# Point mutations in a nanobody designed against Immunity protein 35

The target was Immunity protein 35 from Thermomonosporaceae.

Target sequence: MPDRRSGRHTGRAWDAPRETDTRRAQVWALAQVLKAHGYGVEVAESEPLLVVAVSSGSPVQVRCDYRQDCGGEPWFFLTGGGPLAAADGDHLQDAVVAVKGALARRG

Starting nanobody, numbered sequentially along the chain: EVQLVESGGGLVQPGRSLTLSCAASGFPVILLIMGWYRQAPGKQRELVAAINPFGTDYADSVKGRFTISRDNAKNSIYLQMNSLRPEDTALYYCAAKRFTRPERVYWGQGTQVTVSS

This is the structural model for those sequences.
């Protein structure tokens, strides 16, 4: 082995999450709350991205990424647009409100 | 802050079943990495089962007998313990950590499980 620490134990449910697992978990949680509000939502298989279906017009895409002007904390963003809400579990309802607002502006 | 309260422990005969519950407050369980640990007298605390949004894992000693599950509506996790053996006797703890701060582990106070004739 060229590197004595190249592989920590991986994939265990209790182990420290991989970087993308954090963002994917946030998107998954937002998708569940949006679905509970009656939206059609699809979550990307391996990316921290969801798509909200609309009855007319282009669908809304939301990603979870790190916001550099907020200390690198995870946030929800419109794909190709600005921040919607913090992705920290405490602001899921704020995120829903922001997605509703984005949908209304498109319509 | 995340707070965890276990319940469901007790005295049971070998071969019987018991269900432990852990109610979380202060954070949604859908965003937690959670697990059950146990500690018998004189032994180190060991991870028994774990759950996160993406899957579950079990210690080899309980695989096939114990099942961990999550109920998002009740903000709780459970440990279904079947075919209990005397060596399962221990103080069982619910544990949780957040994806964004996995170094901070929150613990419950524990619930005793005693398996004896």
């Amino acid at each position: 082995m060229p590197d004595r620490r190249s592989g920590r134990h991986t994939g265990r449910a209790w182990d420290a999450p991989r970087e993308t697992d954090t963002r994917r978990a946030q998107v998954w949680a937002l998708a569940q709350v949006l679905k509970a509000h009656g939206y059609g939502v699809e979550v990307a298989e391996s990316e921290p991205l969801l798509v909200v279906a609309v009855s007319s017009g282009s669908p809304v895409q939301v990603r979870c990424d790190y916001r550099q002007d907020c200390g690198g904390e995870p946030w929800f963003f419109l794909t190709g647009g600005g921040p919607l809400a913090a992705a920290d579990g405490d602001h899921l309802q704020d995120a829903v409100v922001a997605v509703k607002g984005a949908l209304a502006r498109r319509g | 802050e995340v707070q965890l309260v276990e319940s469901g422990g007790g005295l049971v005969q070998p071969g019987r079943s018991l269900t432990l519950s852990c109610a979380a407050s202060g954070f949604p369980v859908i965003l937690l990495i959670m697990g059950w640990y146990r500690q018998a007298p004189g032994k180190q605390r060991e991870l028994v089962a774990a759950i996160n949004p993406f899957g579950t894992d079990y210690a080899d000693s309980v695989k096939g007998r114990f099942t961990i599950s999550r109920d998002n509506a009740k903000n709780s996790i459970y440990l279904q313990m079947n075919s209990l053996r005397p060596e399962d006797t221990a103080l069982y703890y619910c544990a949780a950590k957040r994806f964004t701060r996995p170094e901070r582990v929150y613990w419950g106070q524990g619930t005793q499980v005693t398996v004896s004739s």

All structures and binding outcomes described here were computed, not measured.

## The CDR3 loop

Round 1 introduced R98K into CDR3, and predicted binding was essentially unchanged. The binder's Arg98 had formed a hydrogen bond to the backbone of target Asp88, whereas lysine kept the positive charge but found no lasting partner. That hydrogen bond therefore seemed to contribute little. The starting design was retained.

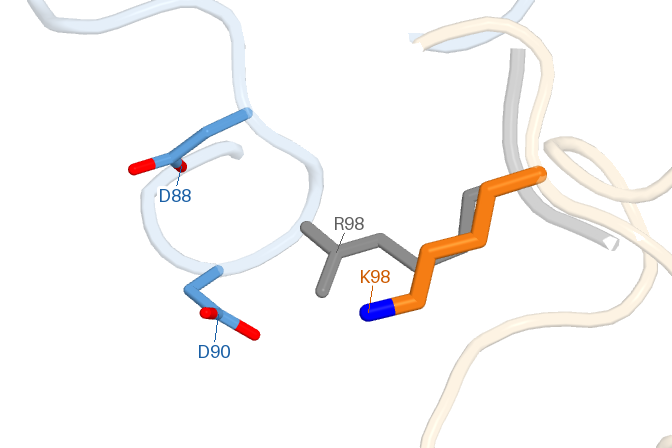
R98K beside target Asp88 and Asp90, with the old side chain in gray, the new one in orange and target residues in blue. The close-ups each come from a single predicted structure, whose polar contacts are dashed; only those that persist from model to model count as bonds in the text.

In round 2, the neighboring mutation F99I was predicted to improve binding greatly. Phenylalanine had rested against target Pro17, Asp21, Thr22 and Ala25, while the smaller isoleucine touched only Pro17 and Thr22. The nanobody settled into a different position, in which its Phe54 exchanged target Arg24 for Pro17 and Trp28, its Asp57 gained a salt bridge to target Arg12, and its Pro102 left Pro17. Reducing the bulk at position 99 may have let CDR2 seat more closely. This variant became the best design so far.

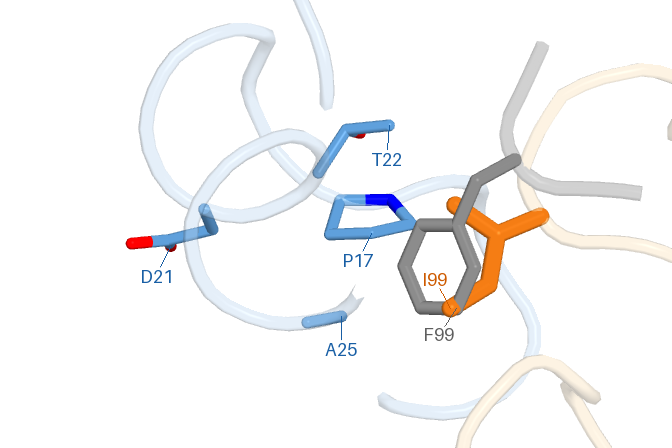
F99I with target Pro17, Asp21, Thr22 and Ala25.

## Around target Ala13 and Trp14

Round 3 added A50F, in CDR2, to the F99I design and was strongly disfavored by the calculation. The binder's Ala50 had fitted against target Ala13 and Trp14. With phenylalanine there, the nanobody could not be placed reliably on the target, so the new contacts were unknown. A space suited to a methyl group probably could not hold an aromatic ring. Ala50 was kept.

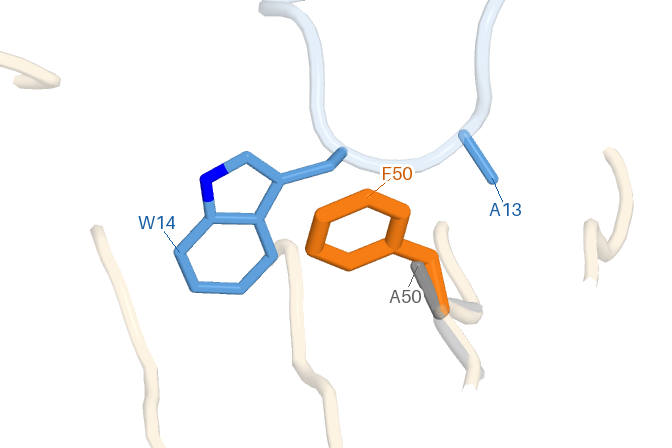
A50F laid onto the earlier design's pose, with target Ala13 and Trp14.

The CDR2 mutation D57V, in round 4, was expected to reduce affinity sharply. Aspartate had lain against target Arg12 and Ala13, pairing with the charge of the first and hydrogen bonding to the backbone of the second. Valine, whose side chain can do neither, made no persistent contact. A renewed contact between binder Phe54 and target Arg24 did not compensate. The carboxylate appeared to be an important anchor, and it was retained.

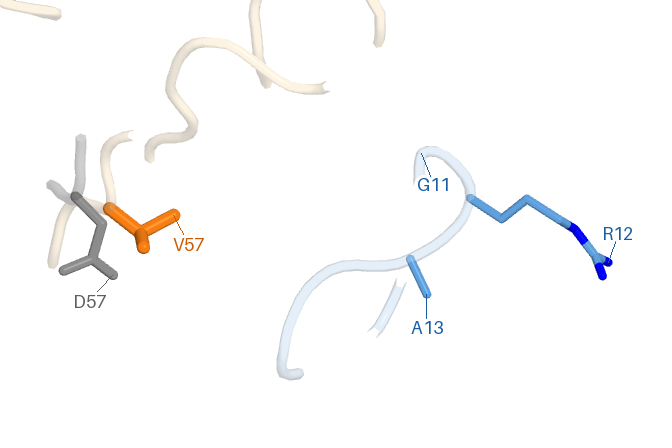
D57V near target Gly11, Arg12 and Ala13.

Round 5 tested K97L in CDR3, which was predicted to destabilize the complex severely. The binder's Lys97 had both packed against target Trp14 and hydrogen bonded to its backbone. Lysine suits such a double role because it carries a polar tip on a long, flexible hydrocarbon chain. Leucine is branched and lacks that tip, which may explain the result, although the variant gave no dependable bound structure to inspect. The mutation was discarded.

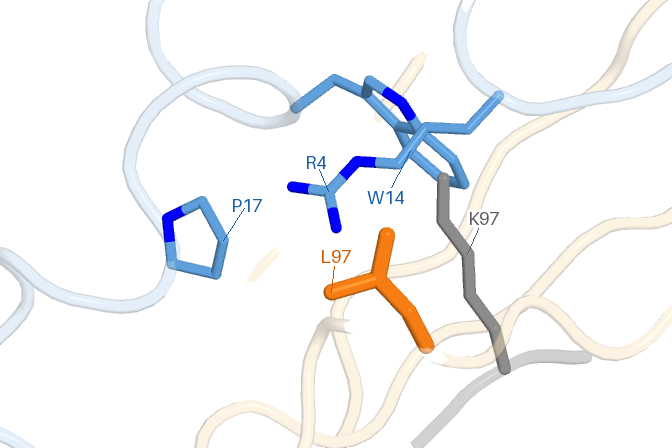
K97L with target Arg4, Trp14 and Pro17.

With G35H at the end of CDR1, in round 6, predicted binding was greatly reduced. Glycine had only grazed target Trp14, and histidine made similarly marginal contact with target Pro2, Ala13 and Trp14. The nanobody shifted, however: its Ile33 and framework Tyr37 both lost their packing against Trp14, and Tyr37 also lost its hydrogen bond to that residue. New contacts elsewhere, including a hydrogen bond from binder Asn72 to target Gln32, did not offset this. Gly35 was kept, its value probably lying in the room it left for the tryptophan.

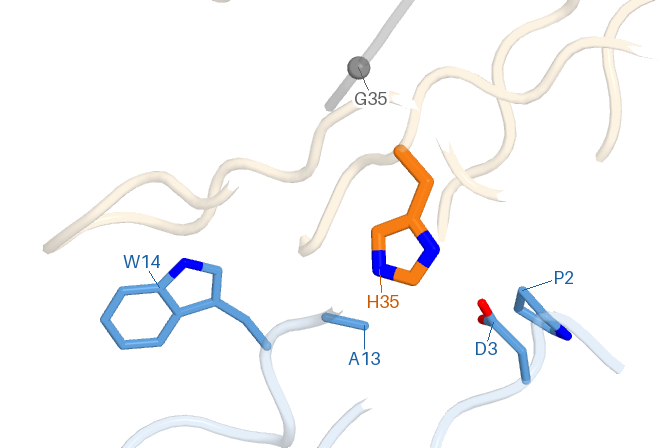
G35H among target Pro2, Asp3, Ala13 and Trp14.

In round 7, the calculation strongly disfavored N52V in CDR2. Valine still touched target Ala13 but could not reproduce asparagine's hydrogen bond to the Ala13 backbone. The binding position moved, separating binder Ile30 and Pro53 from target Trp28 and binder Ala50 from Ala13, while contacts formed with target Pro17, Arg24 and Ala25. The hydrogen bond may have helped to hold CDR2 in register. The F99I design remained the best so far.

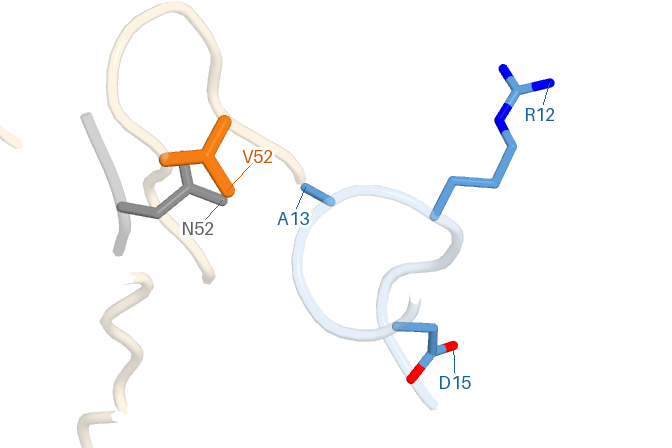
N52V beside target Arg12, Ala13 and Asp15.

## The CDR3 and CDR1 side of the interface

Round 8 brought T100Y into CDR3 and was predicted to stabilize the complex. Threonine had only brushed target Thr22 and Gln26. The longer tyrosine reached another patch, hydrogen bonding to target Glu73 and packing against Pro74 and Asp88. In addition, binder Arg101 formed a salt bridge with Glu73 and binder Leu47 met target Thr10, although binder Arg98 lost its bond to the Asp88 backbone. The gain plausibly came from engaging a position that had been nearly idle. The design carrying F99I and T100Y became the best so far.

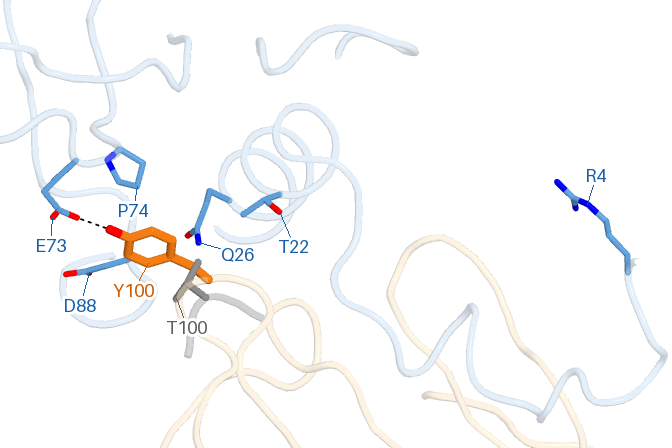
T100Y with target Thr22, Gln26, Glu73, Pro74 and Asp88.

P28L, made in CDR1 in round 9, left predicted binding about the same. Proline had been just within reach of target Gly89 and Leu92, whereas leucine packed against target Ala29 and Leu92. Meanwhile, the contact between binder Leu47 and target Thr10 disappeared. Extra nonpolar contact here evidently brought no net benefit, and the mutation was not carried forward.

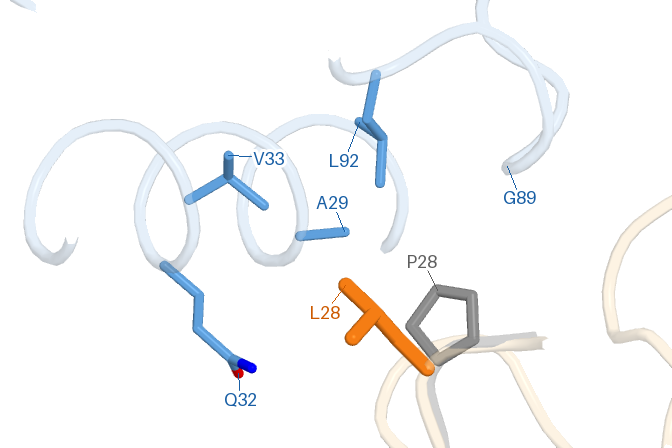
P28L near target Ala29, Gln32, Val33, Gly89 and Leu92.

Round 10 returned to CDR3 with Y100N, and predicted binding was largely unaffected. Asparagine gave up tyrosine's packing and its bond to target Glu73, and instead hydrogen bonded to the backbone of target Asp88. The salt bridge from binder Arg101 to Glu73 was also lost. In exchange, binder Arg98 regained the Asp88 backbone, binder Asn72 bonded to target Gln32, and binder Pro102 touched target Ala16. The two sets of contacts seemed to be of similar worth, suggesting that an aromatic ring was not essential here. Tyr100 stayed in the best design so far.

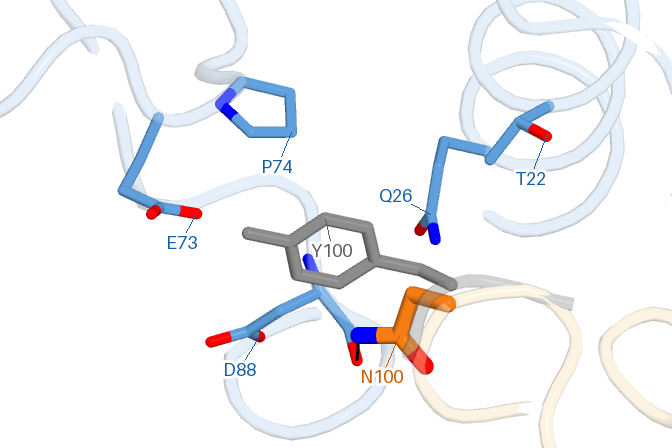
Y100N with target Thr22, Gln26, Glu73, Pro74 and Asp88.

In round 11, the adjacent mutation R101H was predicted to impair binding severely. Histidine, shorter than arginine and mostly uncharged, lost the salt bridge to target Glu73 and made no stable contact of its own. Binder Tyr100 also lost its bond to Glu73 and its packing against target Asp88, and touched target Thr22 instead. Because the salt bridge had vanished without penalty in round 10, its loss alone was an incomplete explanation. The difference may be that no replacement hydrogen bonds appeared this time. Arg101 was retained.

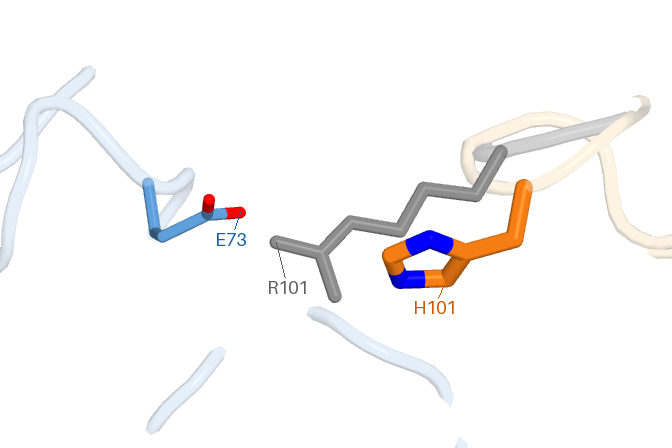
R101H and target Glu73.

## The target helix and nearby loops

Round 12 placed F54M in CDR2, a mutation expected to reduce affinity. The phenylalanine ring had spanned target Pro17 and the helix residues Asp21, Ala25 and Trp28. Methionine reached only Asp21 and Trp28. Although also hydrophobic, its narrow, flexible chain probably covered this surface less well than a broad ring, and it was not adopted.

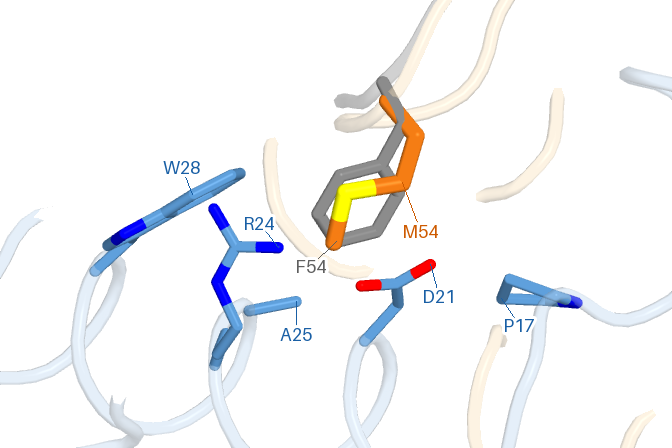
F54M with target Pro17, Asp21, Arg24, Ala25 and Trp28.

The calculation disfavored the CDR1 mutation F27H in round 13. Both phenylalanine and histidine lay against Gly89 in a target loop, and no other contacts changed, so the contacts did not explain the result. The greater polarity of histidine was one possible cause. The binder kept Phe27.

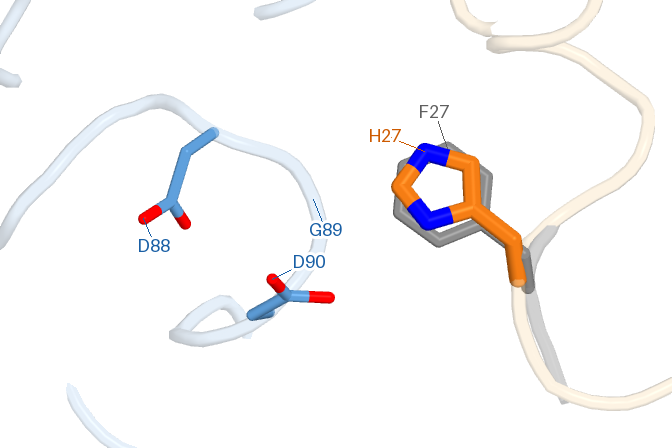
F27H beside target Asp88, Gly89 and Asp90.

Round 14 introduced P53I into CDR2, and predicted binding was much reduced. Isoleucine preserved proline's contact with target Trp28 and added one with target Ala25. The only contact lost, between binder Leu47 and target Thr10, had also gone in round 9 at no apparent cost. The contacts thus offered little explanation, but proline's rigid ring may have maintained the loop shape that presented binder Asn52 and Phe54. Pro53 was left in place.

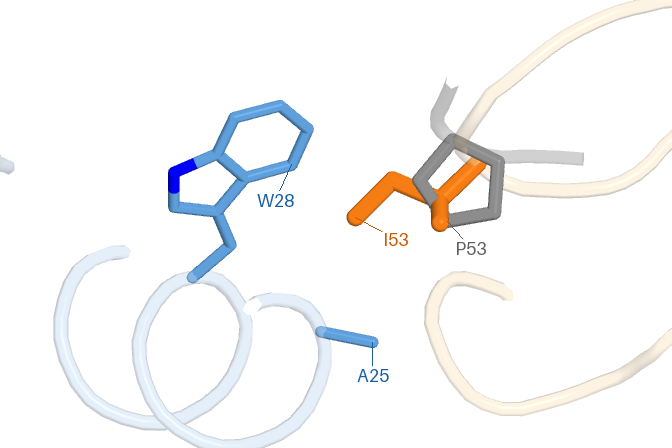
P53I with target Ala25 and Trp28.

N52H, tested in CDR2 in round 15, was predicted to destabilize the complex greatly. Like valine before it, histidine stayed against target Ala13 but lacked the hydrogen bond to its backbone. Target Pro17 also lost contact with binder Phe54 and met binder Ile33 instead. Since a nonpolar and a polar replacement had both fared badly, the position seemed to depend on asparagine's particular size and bonding geometry. Asn52 was again retained.

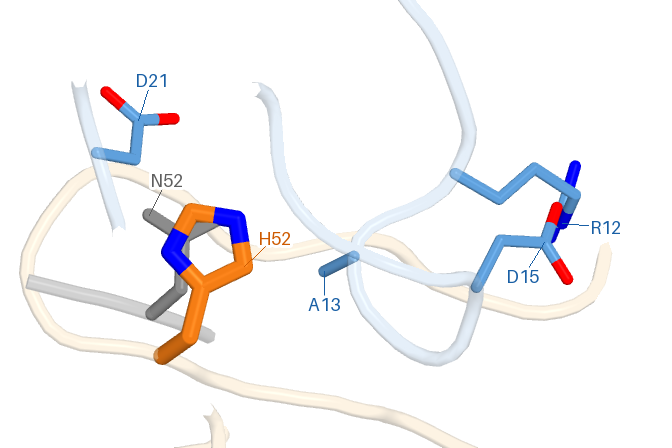
N52H near target Arg12, Ala13, Asp15 and Asp21.

In round 16, F54N in CDR2 was expected to reduce affinity by a wide margin. In place of the ring's broad packing, asparagine touched target Thr20 and hydrogen bonded to the backbone of target Asp21. The nanobody moved, with its Ile30 and Pro53 meeting target Ala25 and leaving Ala29 and Trp28, respectively, and its Tyr100 losing the bond to target Glu73. Together with the milder penalty for methionine, this suggested that nonpolar coverage mattered more here than an added hydrogen bond. Phe54 was kept.

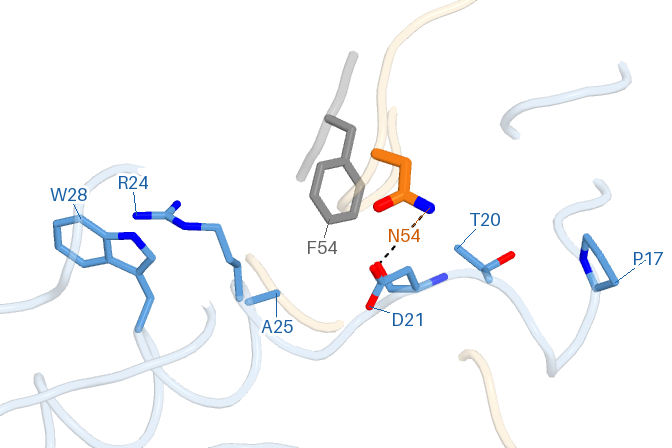
F54N with target Pro17, Thr20, Asp21, Arg24, Ala25 and Trp28.

Round 17 made the conservative CDR3 mutation V105I, with no appreciable change in predicted binding. Valine and isoleucine both packed against Trp14 in the target loop preceding the helix. The extra carbon appeared to be tolerated without adding anything useful, and Val105 remained.

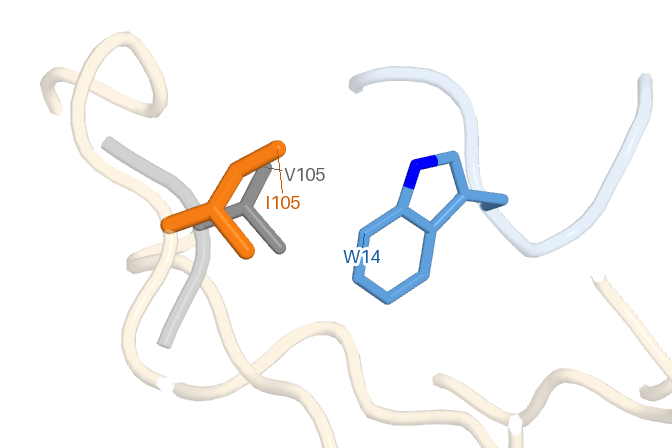
V105I beside target Trp14.

## The whole interface

The best design overall carried F99I and T100Y, and its predicted binding was greatly improved over that of the starting nanobody. Its interface was modelled with confidence.

Final sequence: EVQLVESGGGLVQPGRSLTLSCAASGFPVILLIMGWYRQAPGKQRELVAAINPFGTDYADSVKGRFTISRDNAKNSIYLQMNSLRPEDTALYYCAAKRIYRPERVYWGQGTQVTVSS

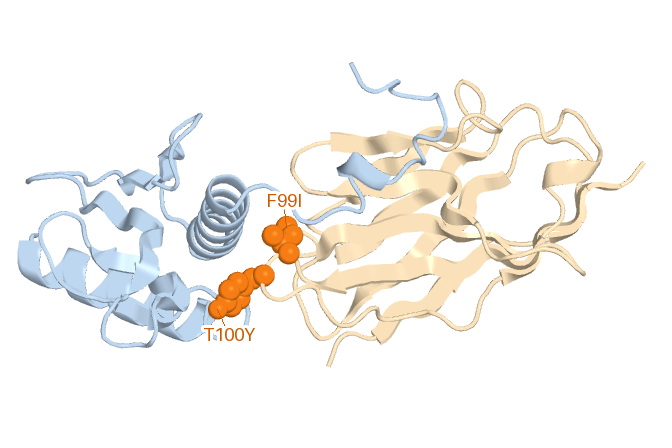
The final complex, with the target in pale blue, the binder in pale orange and the side chains changed by F99I and T100Y as orange spheres.

The predictions favored a binder that surrounded target Trp14 without crowding it. Binder Ile33, Tyr37, Leu47, Ala50, Ala95, Lys97 and Val105 lined this site, with small residues preferred at positions 35 and 50 and either valine or isoleucine accepted at 105. Polar side chains secured the same stretch: binder Tyr37 bonded to Trp14, Lys97 to its backbone, and Asn52 and Asp57 to the backbone of target Ala13.

Along the target helix, where binder Ile30 and Leu31 also packed, the calculation favored proline at 53, a broad hydrophobic ring at 54 and the more compact isoleucine over phenylalanine at 99. Near target Glu73, Asp88 and Gly89, it favored tyrosine or asparagine at binder position 100, arginine at 101 and phenylalanine at 27.

The predictions argued against adding bulk at 35 or 50, removing the backbone-binding groups at 52, 57 or 97, and replacing Pro53 with isoleucine. They likewise disfavored a slimmer or polar side chain at 54, and histidine at 27 or 101.